Scientist: The target is a DUF6475 domain-containing protein.

Target sequence: MQTDQLDDFIALLTDVMAYYGKHTSSFMIDVWWGACQKFDYEQVAKAMQHHATDPDRGQFAPKVADIIRVLDGTTTDRAALAWGKVLDVMSRVGAYTDVVFDDPAIHAAVEDLGGWPKVCRTELKELSFLQHRFQEAHRAYTGRGQFDYPRRLAGDRSPDHDYERRGLPLPAPAVVGDQKRAALVYQGGGGTGKSNIHFVSLQVLGNGLLASPVRRLEAA

Starting binder: SDAELARELLEFLLEIGEENGEEDTPAYKSLKKLYDDYIKGEIDDDEEFLEYFKKIVREFKNQ

Predicted starting complex, target first:
């Protein structure tokens, strides 16, 4: 949001909280503005509306977490960035190599599309359709918060089965993105294991908090 | 209340750090210490909690 939208945002937040019988303080305004400022006003308003119409959560005032998880999970930018990672690796690594991404929703979305080799073999004329399906699937998985996904995306003719039969260690997959996050994705995959869903980094979210609105001038 | 909002936000920030594997960062450790002190009852005053929370978050820009 732009700084000239601050008054509109304060009005939106005040109206939402008043619907739930809550008073809006200057601290609440600073927190909510800082958390939401990186998103477009229309997207923030839609997330507030989505919360209010939710049959389970909509009876309670939204927490910052409720709105940020919706915004992070449903933003076109996150799904577009995820597609950019897939597109790069399709050309750089190819269909014959196992891969692990730093985002478990990529693994789930690629499996919905028929697996890593099929995605890699998509013809150039079909890429825009594949991108659309991938981004829809990616948004759906990130909105769920937890979901089953494979530890790694198997390449064509992967030797994993032969290695397992012989008691040998599996060959290392190609790692895409942040190495530490990819390791967490690998550890949490393959069943009912811990979900490693990444919305925003702690540092990015924290740096936005308690930023003074322009008219308050509460700089440290 | 502002202290209630700060507690809700503290829990969310810790969840983000844990989901992202950021437990070793100074930011996570500072938040975790405040949370643990609150749970143990070592910080039971809302104004004290709120001031510690604000201090920690303002220091994120120096990390």
């Amino acid at each position: 949001m732009q700084t000239d939208q601050l008054d509109d945002f304060i009005a939106l937040l005040t109206d939402v909280m008043a619907y739930y019988g809550k008073h809006t303080s200057s601290f609440m305004i600073d927190v909510w503005w800082g958390a939401c400022q990186k998103f477009d006003y229309e997207q923030v308003a839609k997330a507030m509306q989505h919360h209010a119409t939710d049959p389970d959560r909509g009876q309670f005032a939204p927490k910052v977490a409720d709105i940020i998880r919706v915004l992070d999970g449903t933003t076109t930018d996150r799904a577009a960035l995820a597609w950019g990672k897939v597109l790069d690796v399709m050309s750089r690594v190819g269909a014959y190599t196992d891969v692990v991404f730093d985002d478990p929703a990529i693994h789930a979305a690629v499996e919905d599309l028929g697996g890593w080799p099929k995605v890699c073999r998509t013809e150039l004329k079909e890429l825009s359709f594949l991108q659309h399906r991938f981004q829809e699937a990616h948004r759906a998985y990130t909105g769920r918060g937890q979901f089953d996904y494979p530890r790694r995306l198997a390449g064509d003719r992967s030797p994993d089965h032969d290695y397992e039969r012989r008691g040998l260690p599996l060959p290392a997959p190609a790692v895409v993105g942040d190495q530490k996050r990819a390791a967490l994705v690998y550890q949490g995959g393959g069943g009912t294991g811990k979900s490693n869903i990444h919305f925003v980094s702690l540092q990015v979210l924290g740096n936005g908090l308690l930023a003074s609105p322009v008219r308050r001038l509460e700089a440290a | 209340s502002d202290a209630e909002l700060a507690r809700e936000l503290l829990e969310f920030l810790l969840e983000i750090g844990e989901e992202n594997g950021e437990e070793d960062t100074p930011a996570y450790k500072s938040l975790k210490k405040l949370y643990d002190d609150y749970i143990k009852g070592e910080i039971d005053d809302d104004e004290e909690f709120l001031e510690y929370f604000k201090k920690i978050v303002r220091e994120f820009k120096n990390q």

All structures and outcomes here are predictions, not measurements.

The first trial changes binder leucine 5 to proline. In helix 1, Leu5 rests against target Phe27, Met28 and Val31. What happens?

Colleague: Predicted binding is greatly reduced, so the starting design remains the current lead. No reliable bound structure emerges. Proline probably disrupts the helix as well as removing leucine's hydrophobic contacts.

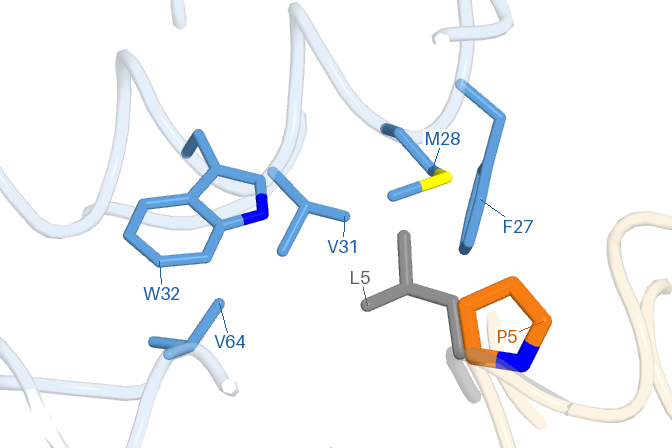
Binder leucine 5 (gray) to proline (orange), with target residues including Phe27, Met28 and Val31 in blue. The close-ups each come from a single predicted structure, whose polar contacts are dashed; the description keeps to bonds found in a majority of the models.

Scientist: And aspartate 2 to serine? This helix 1 residue hydrogen-bonds to target Ser25 and touches Phe27.

Colleague: That is expected to be a much weaker binder. Its placement on the target becomes uncertain. Serine may be too short to keep the hydrogen bond.

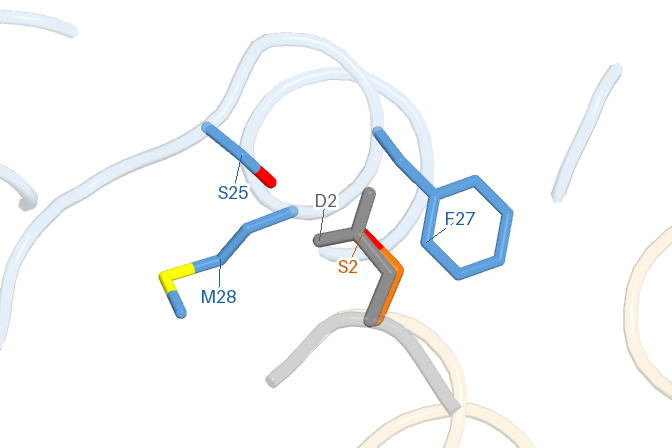
Binder aspartate 2 to serine, near target Ser25 and Phe27.

Scientist: What about phenylalanine 60 to tyrosine, in helix 3? Phe60 lies against target Gly206, and its backbone hydrogen-bonds to Gln203.

Colleague: Predicted binding is essentially unchanged, and Phe60 stays. Tyrosine still meets Gly206, but the hydrogen bond disappears, as do contacts elsewhere with target Leu202 and Leu205. Those interactions seem dispensable.

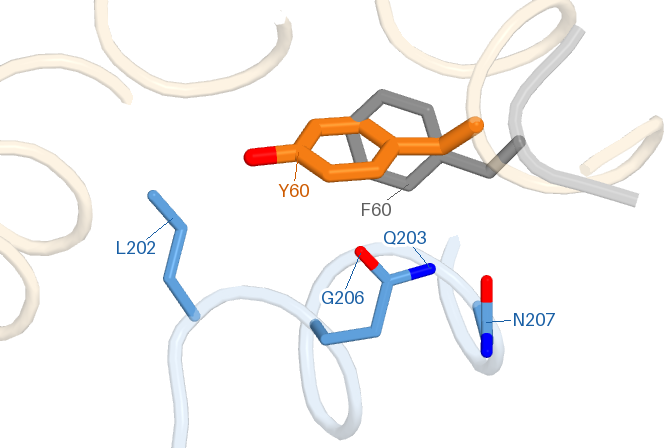
Binder phenylalanine 60 to tyrosine, near target Gln203 and Gly206.

Scientist: How does leucine 5 to phenylalanine fare, where leucine meets target Phe27, Met28 and Val31?

Colleague: It is predicted to stabilize the complex and becomes the current lead. The ring keeps those contacts and also reaches target Trp32 and Val64, probably filling this hydrophobic patch more completely.

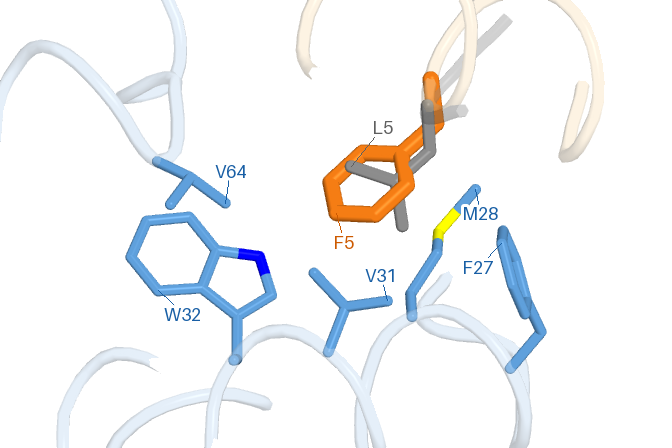
Binder leucine 5 to phenylalanine, among target Phe27, Met28, Val31, Trp32 and Val64.

Scientist: Next is glycine 17 to lysine, in helix 1. Gly17 only grazes target Leu202.

Colleague: Predicted binding is reduced. Lysine contacts Leu202, but the binder shifts. Despite some new contacts, its Leu13 loses target Leu202 and Leu209, suggesting that the long side chain displaces useful packing.

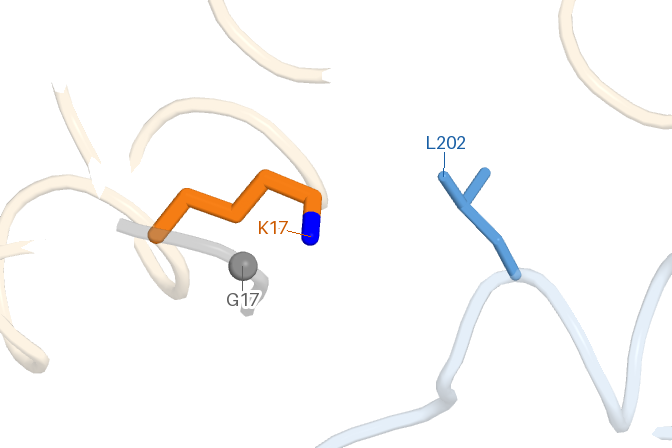
Binder glycine 17 to lysine, beside target Leu202.

Scientist: And glutamate 22 to leucine? This loop residue touches target Ser201 and Leu202, hydrogen-bonding to the latter's backbone.

Colleague: The mutation is predicted to destabilize the complex. Leucine touches both residues but cannot make that bond, a likely cause. Binder Glu19 also loses its hydrogen bond to target His198.

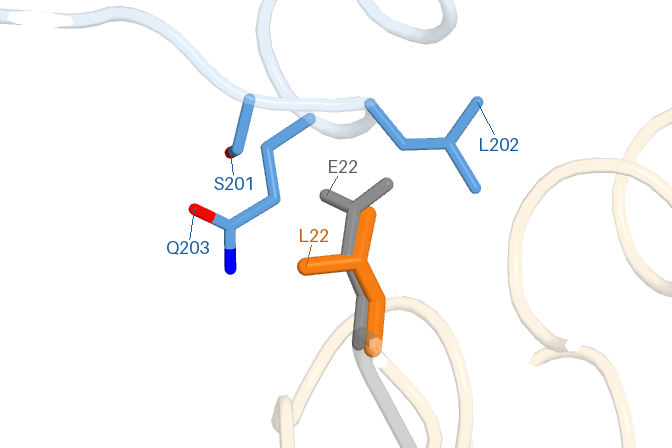
Binder glutamate 22 to leucine, near target Ser201 and Leu202.

Scientist: What does aspartate 2 to isoleucine do, where aspartate bonds to target Ser25 and touches Phe27?

Colleague: A weaker binder is expected. Isoleucine touches both without the hydrogen bond, and binder Ala6 loses Phe27. Taken with the serine result, this suggests the carboxylate matters.

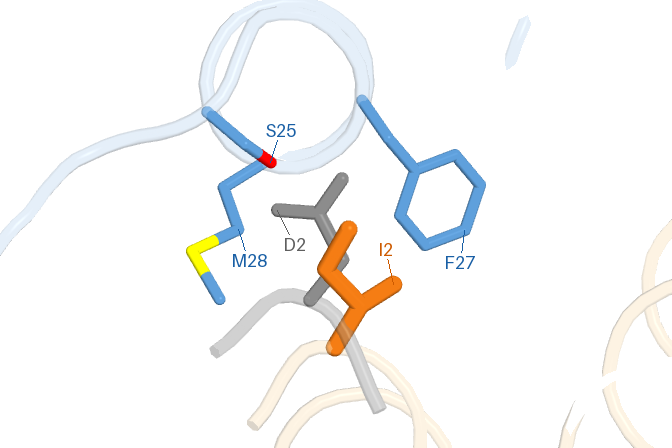
Binder aspartate 2 to isoleucine, near target Ser25 and Phe27.

Scientist: What about glutamate 42 to lysine, at a loop position with no lasting target contact?

Colleague: Predicted binding is about the same, so Glu42 stays. Lysine makes no lasting contact either, and the charge reversal is probably too distant to matter.

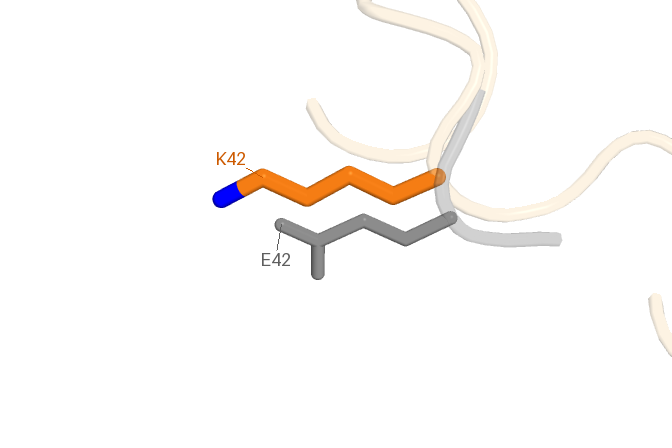
Binder glutamate 42 to lysine, with no target residue near enough to draw.

Scientist: And leucine 9 to valine? In helix 1, Leu9 sits against target Val31 and Val64.

Colleague: Predicted binding is improved, and Val9 joins Phe5 in the current lead. Valine keeps both contacts, while binder Phe12 gains target Val64 and binder Glu19 loses target Asn196. The smaller side chain may let its neighbors settle better, though the contacts leave the reason unclear.

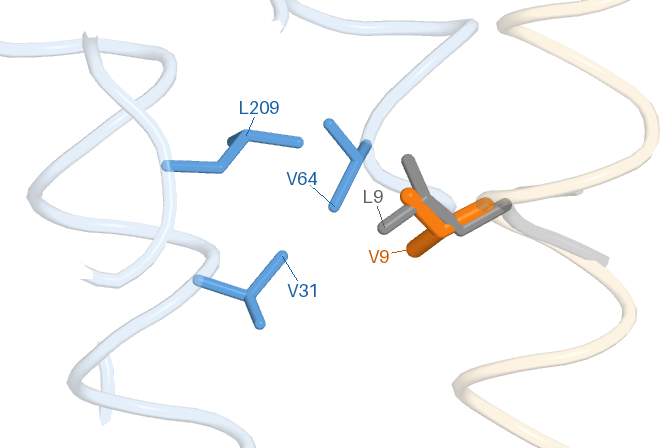
Binder leucine 9 to valine, near target Val31, Val64 and Leu209.

Scientist: Next is phenylalanine 5 to histidine. Phe5 contacts target Phe27, Met28, Val31, Trp32 and Val64.

Colleague: This is predicted to destabilize the complex severely. Histidine loses only Val64, so much of the cost probably comes from burying a polar ring among hydrophobic residues.

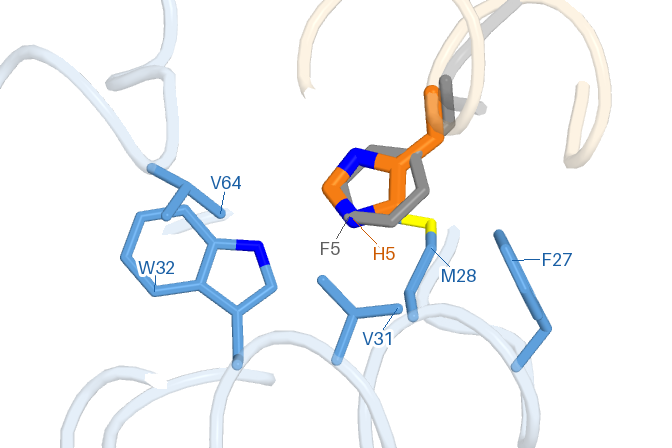
Binder phenylalanine 5 to histidine, near target Phe27, Trp32 and Val64.

Scientist: And phenylalanine 5 to aspartate, replacing the ring in that same patch?

Colleague: Predicted binding is sharply reduced. No dependable bound arrangement is found. Burying a charge here would likely cost its hydration, with nothing to compensate.

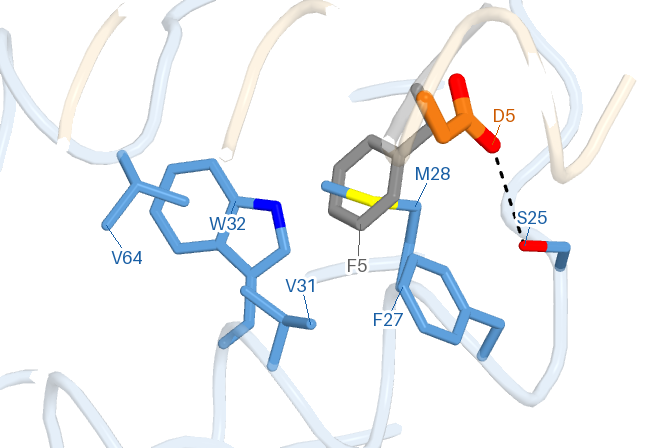
Binder phenylalanine 5 to aspartate, near target Phe27, Met28 and Val31.

Scientist: How about tyrosine 28 to phenylalanine? Tyr28, in helix 2, leans on target Leu202.

Colleague: Predicted binding is effectively unchanged, and Tyr28 stays. Phenylalanine keeps the contact, so the hydroxyl appears unnecessary. Binder Asn20 loses a hydrogen bond to the target's His198 backbone, at no evident cost.

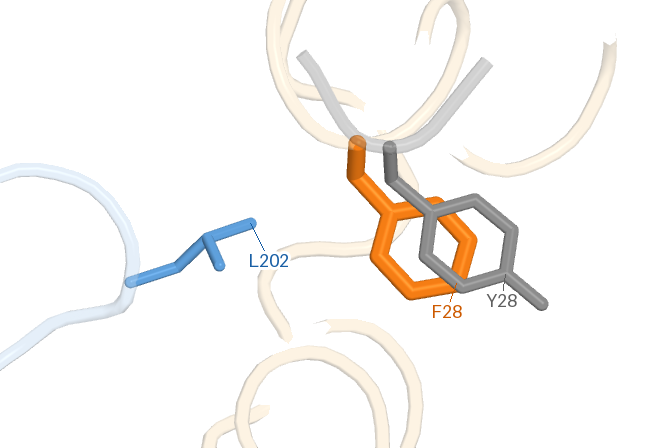
Binder tyrosine 28 to phenylalanine, beside target Leu202.

Scientist: What does phenylalanine 60 to tyrosine do in the current lead? Phe60 now touches target Gly206 and Asn207, with its backbone bonded to Gln203.

Colleague: Again, predicted binding hardly changes, and Phe60 stays. Tyrosine retains only Gly206, suggesting that the other interactions contribute little.

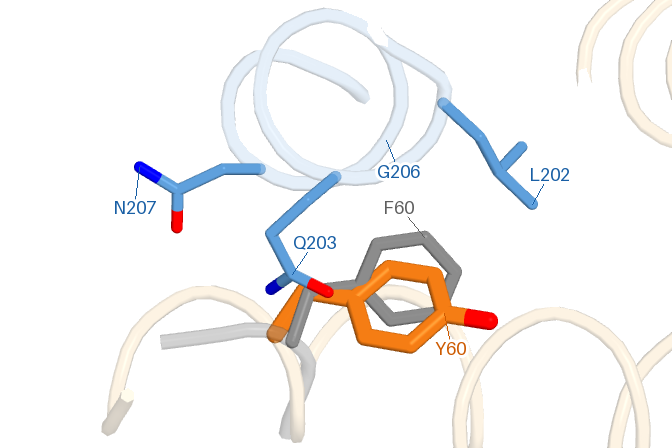
Binder phenylalanine 60 to tyrosine, near target Gln203, Gly206 and Asn207.

Scientist: And isoleucine 16 to histidine? Ile16, in helix 1, touches target His198.

Colleague: That is expected to be a weaker binder. Histidine touches target His198, Leu202 and Leu205 and hydrogen-bonds to the Val200 backbone. However, target Arg69 loses its salt bridge with binder Glu15 and its contact with binder Phe12, while binder Val9 loses target Val64. These losses may outweigh the gains.

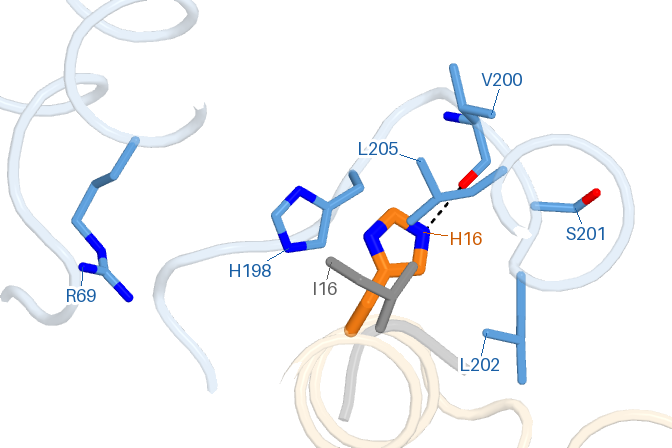
Binder isoleucine 16 to histidine, near target Arg69, His198 and Val200.

Scientist: What about isoleucine 16 to leucine, starting from that same contact with target His198?

Colleague: A stronger binder is expected, and Leu16 enters the current lead. It trades His198 for target Val200, Ser201, Leu202 and Leu205, and the Arg69 salt bridges survive. Branching farther from the backbone probably suits this largely hydrophobic stretch. Some contacts elsewhere go, but binder Glu22 and Lys61 gain hydrogen bonds to the backbones of target Gln203 and Ala211, respectively.

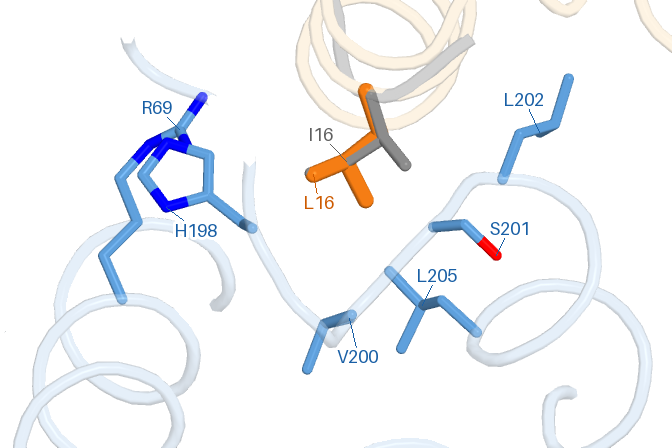
Binder isoleucine 16 to leucine, near target Val200, Ser201, Leu202 and Leu205.

Scientist: Next is glutamate 22 to isoleucine. Glu22 now touches target Leu202 and hydrogen-bonds to the backbone there and at Gln203.

Colleague: Predicted binding is reduced. Isoleucine makes no persistent contact, and the binder shifts, losing contacts with target Ser201 and Leu205. As with leucine here, the likely problem is a side chain unable to hydrogen-bond.

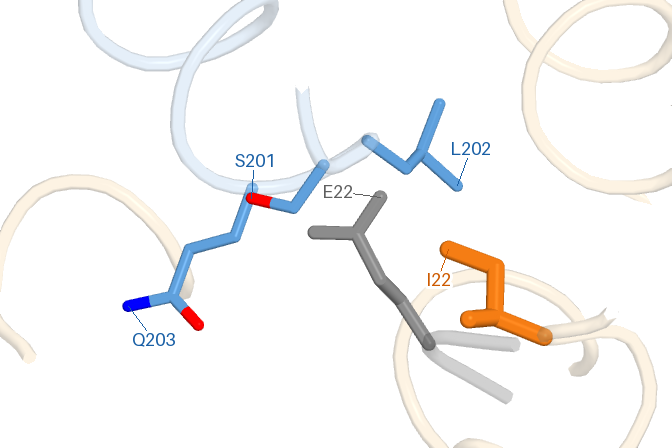
Binder glutamate 22 to isoleucine, near target Leu202 and Gln203.

Scientist: And phenylalanine 60 to methionine? Phe60 now rests on target Leu202 and Gly206.

Colleague: Predicted binding is practically unchanged, so Phe60 stays. Methionine keeps both contacts, suggesting that a ring is optional. Binder Lys61 moves its hydrogen bond from target Ala211 to Leu209 and also touches Asn207.

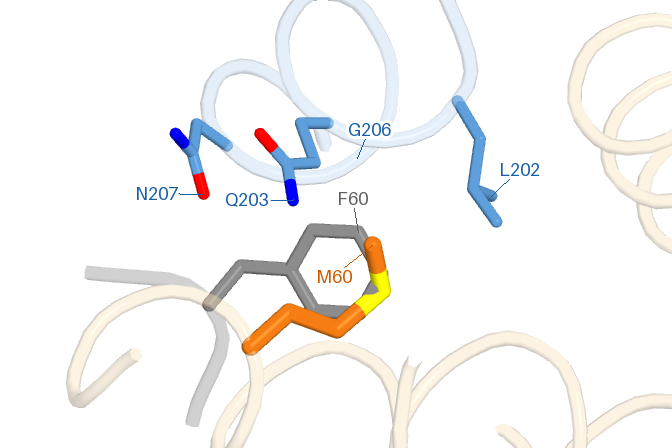
Binder phenylalanine 60 to methionine, near target Leu202 and Gly206.

Scientist: Which design is best overall?

Colleague: The one combining leucine 5 to phenylalanine, leucine 9 to valine and isoleucine 16 to leucine. It is expected to be a much stronger binder than the starting design, and its interface is predicted with confidence.

Final binder: SDAEFAREVLEFLLELGEENGEEDTPAYKSLKKLYDDYIKGEIDDDEEFLEYFKKIVREFKNQ

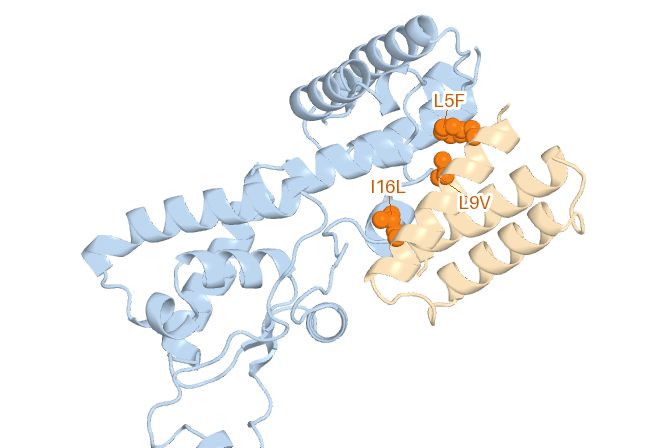
The final complex, with the target pale blue, the binder pale orange and the changed side chains as orange spheres.

Scientist: What does this target want from a binder?

Colleague: The predictions favor a well-fitted hydrophobic face on helix 1. That means phenylalanine at position 5 against the target patch around Phe27 and Trp32, compact valine at 9 against target Val31 and Val64, and leucine at 16 against target Leu202 and Leu205. Binder Phe12 and Leu13 complete this face, Glu15 and Glu19 pair with target Arg69, and helix 3 covers target Phe27, Leu209 and Leu210, though no trial tests these directly.

They also favor carboxylates at binder positions 2 and 22, hydrogen-bonding to target Ser25 and to the backbone of Leu202 and Gln203, respectively. Binder positions 28, 42 and 60 tolerate the mutations tried. The predictions argue against proline, polar or charged residues at 5, histidine at 16, lysine in place of Gly17, and giving up either carboxylate.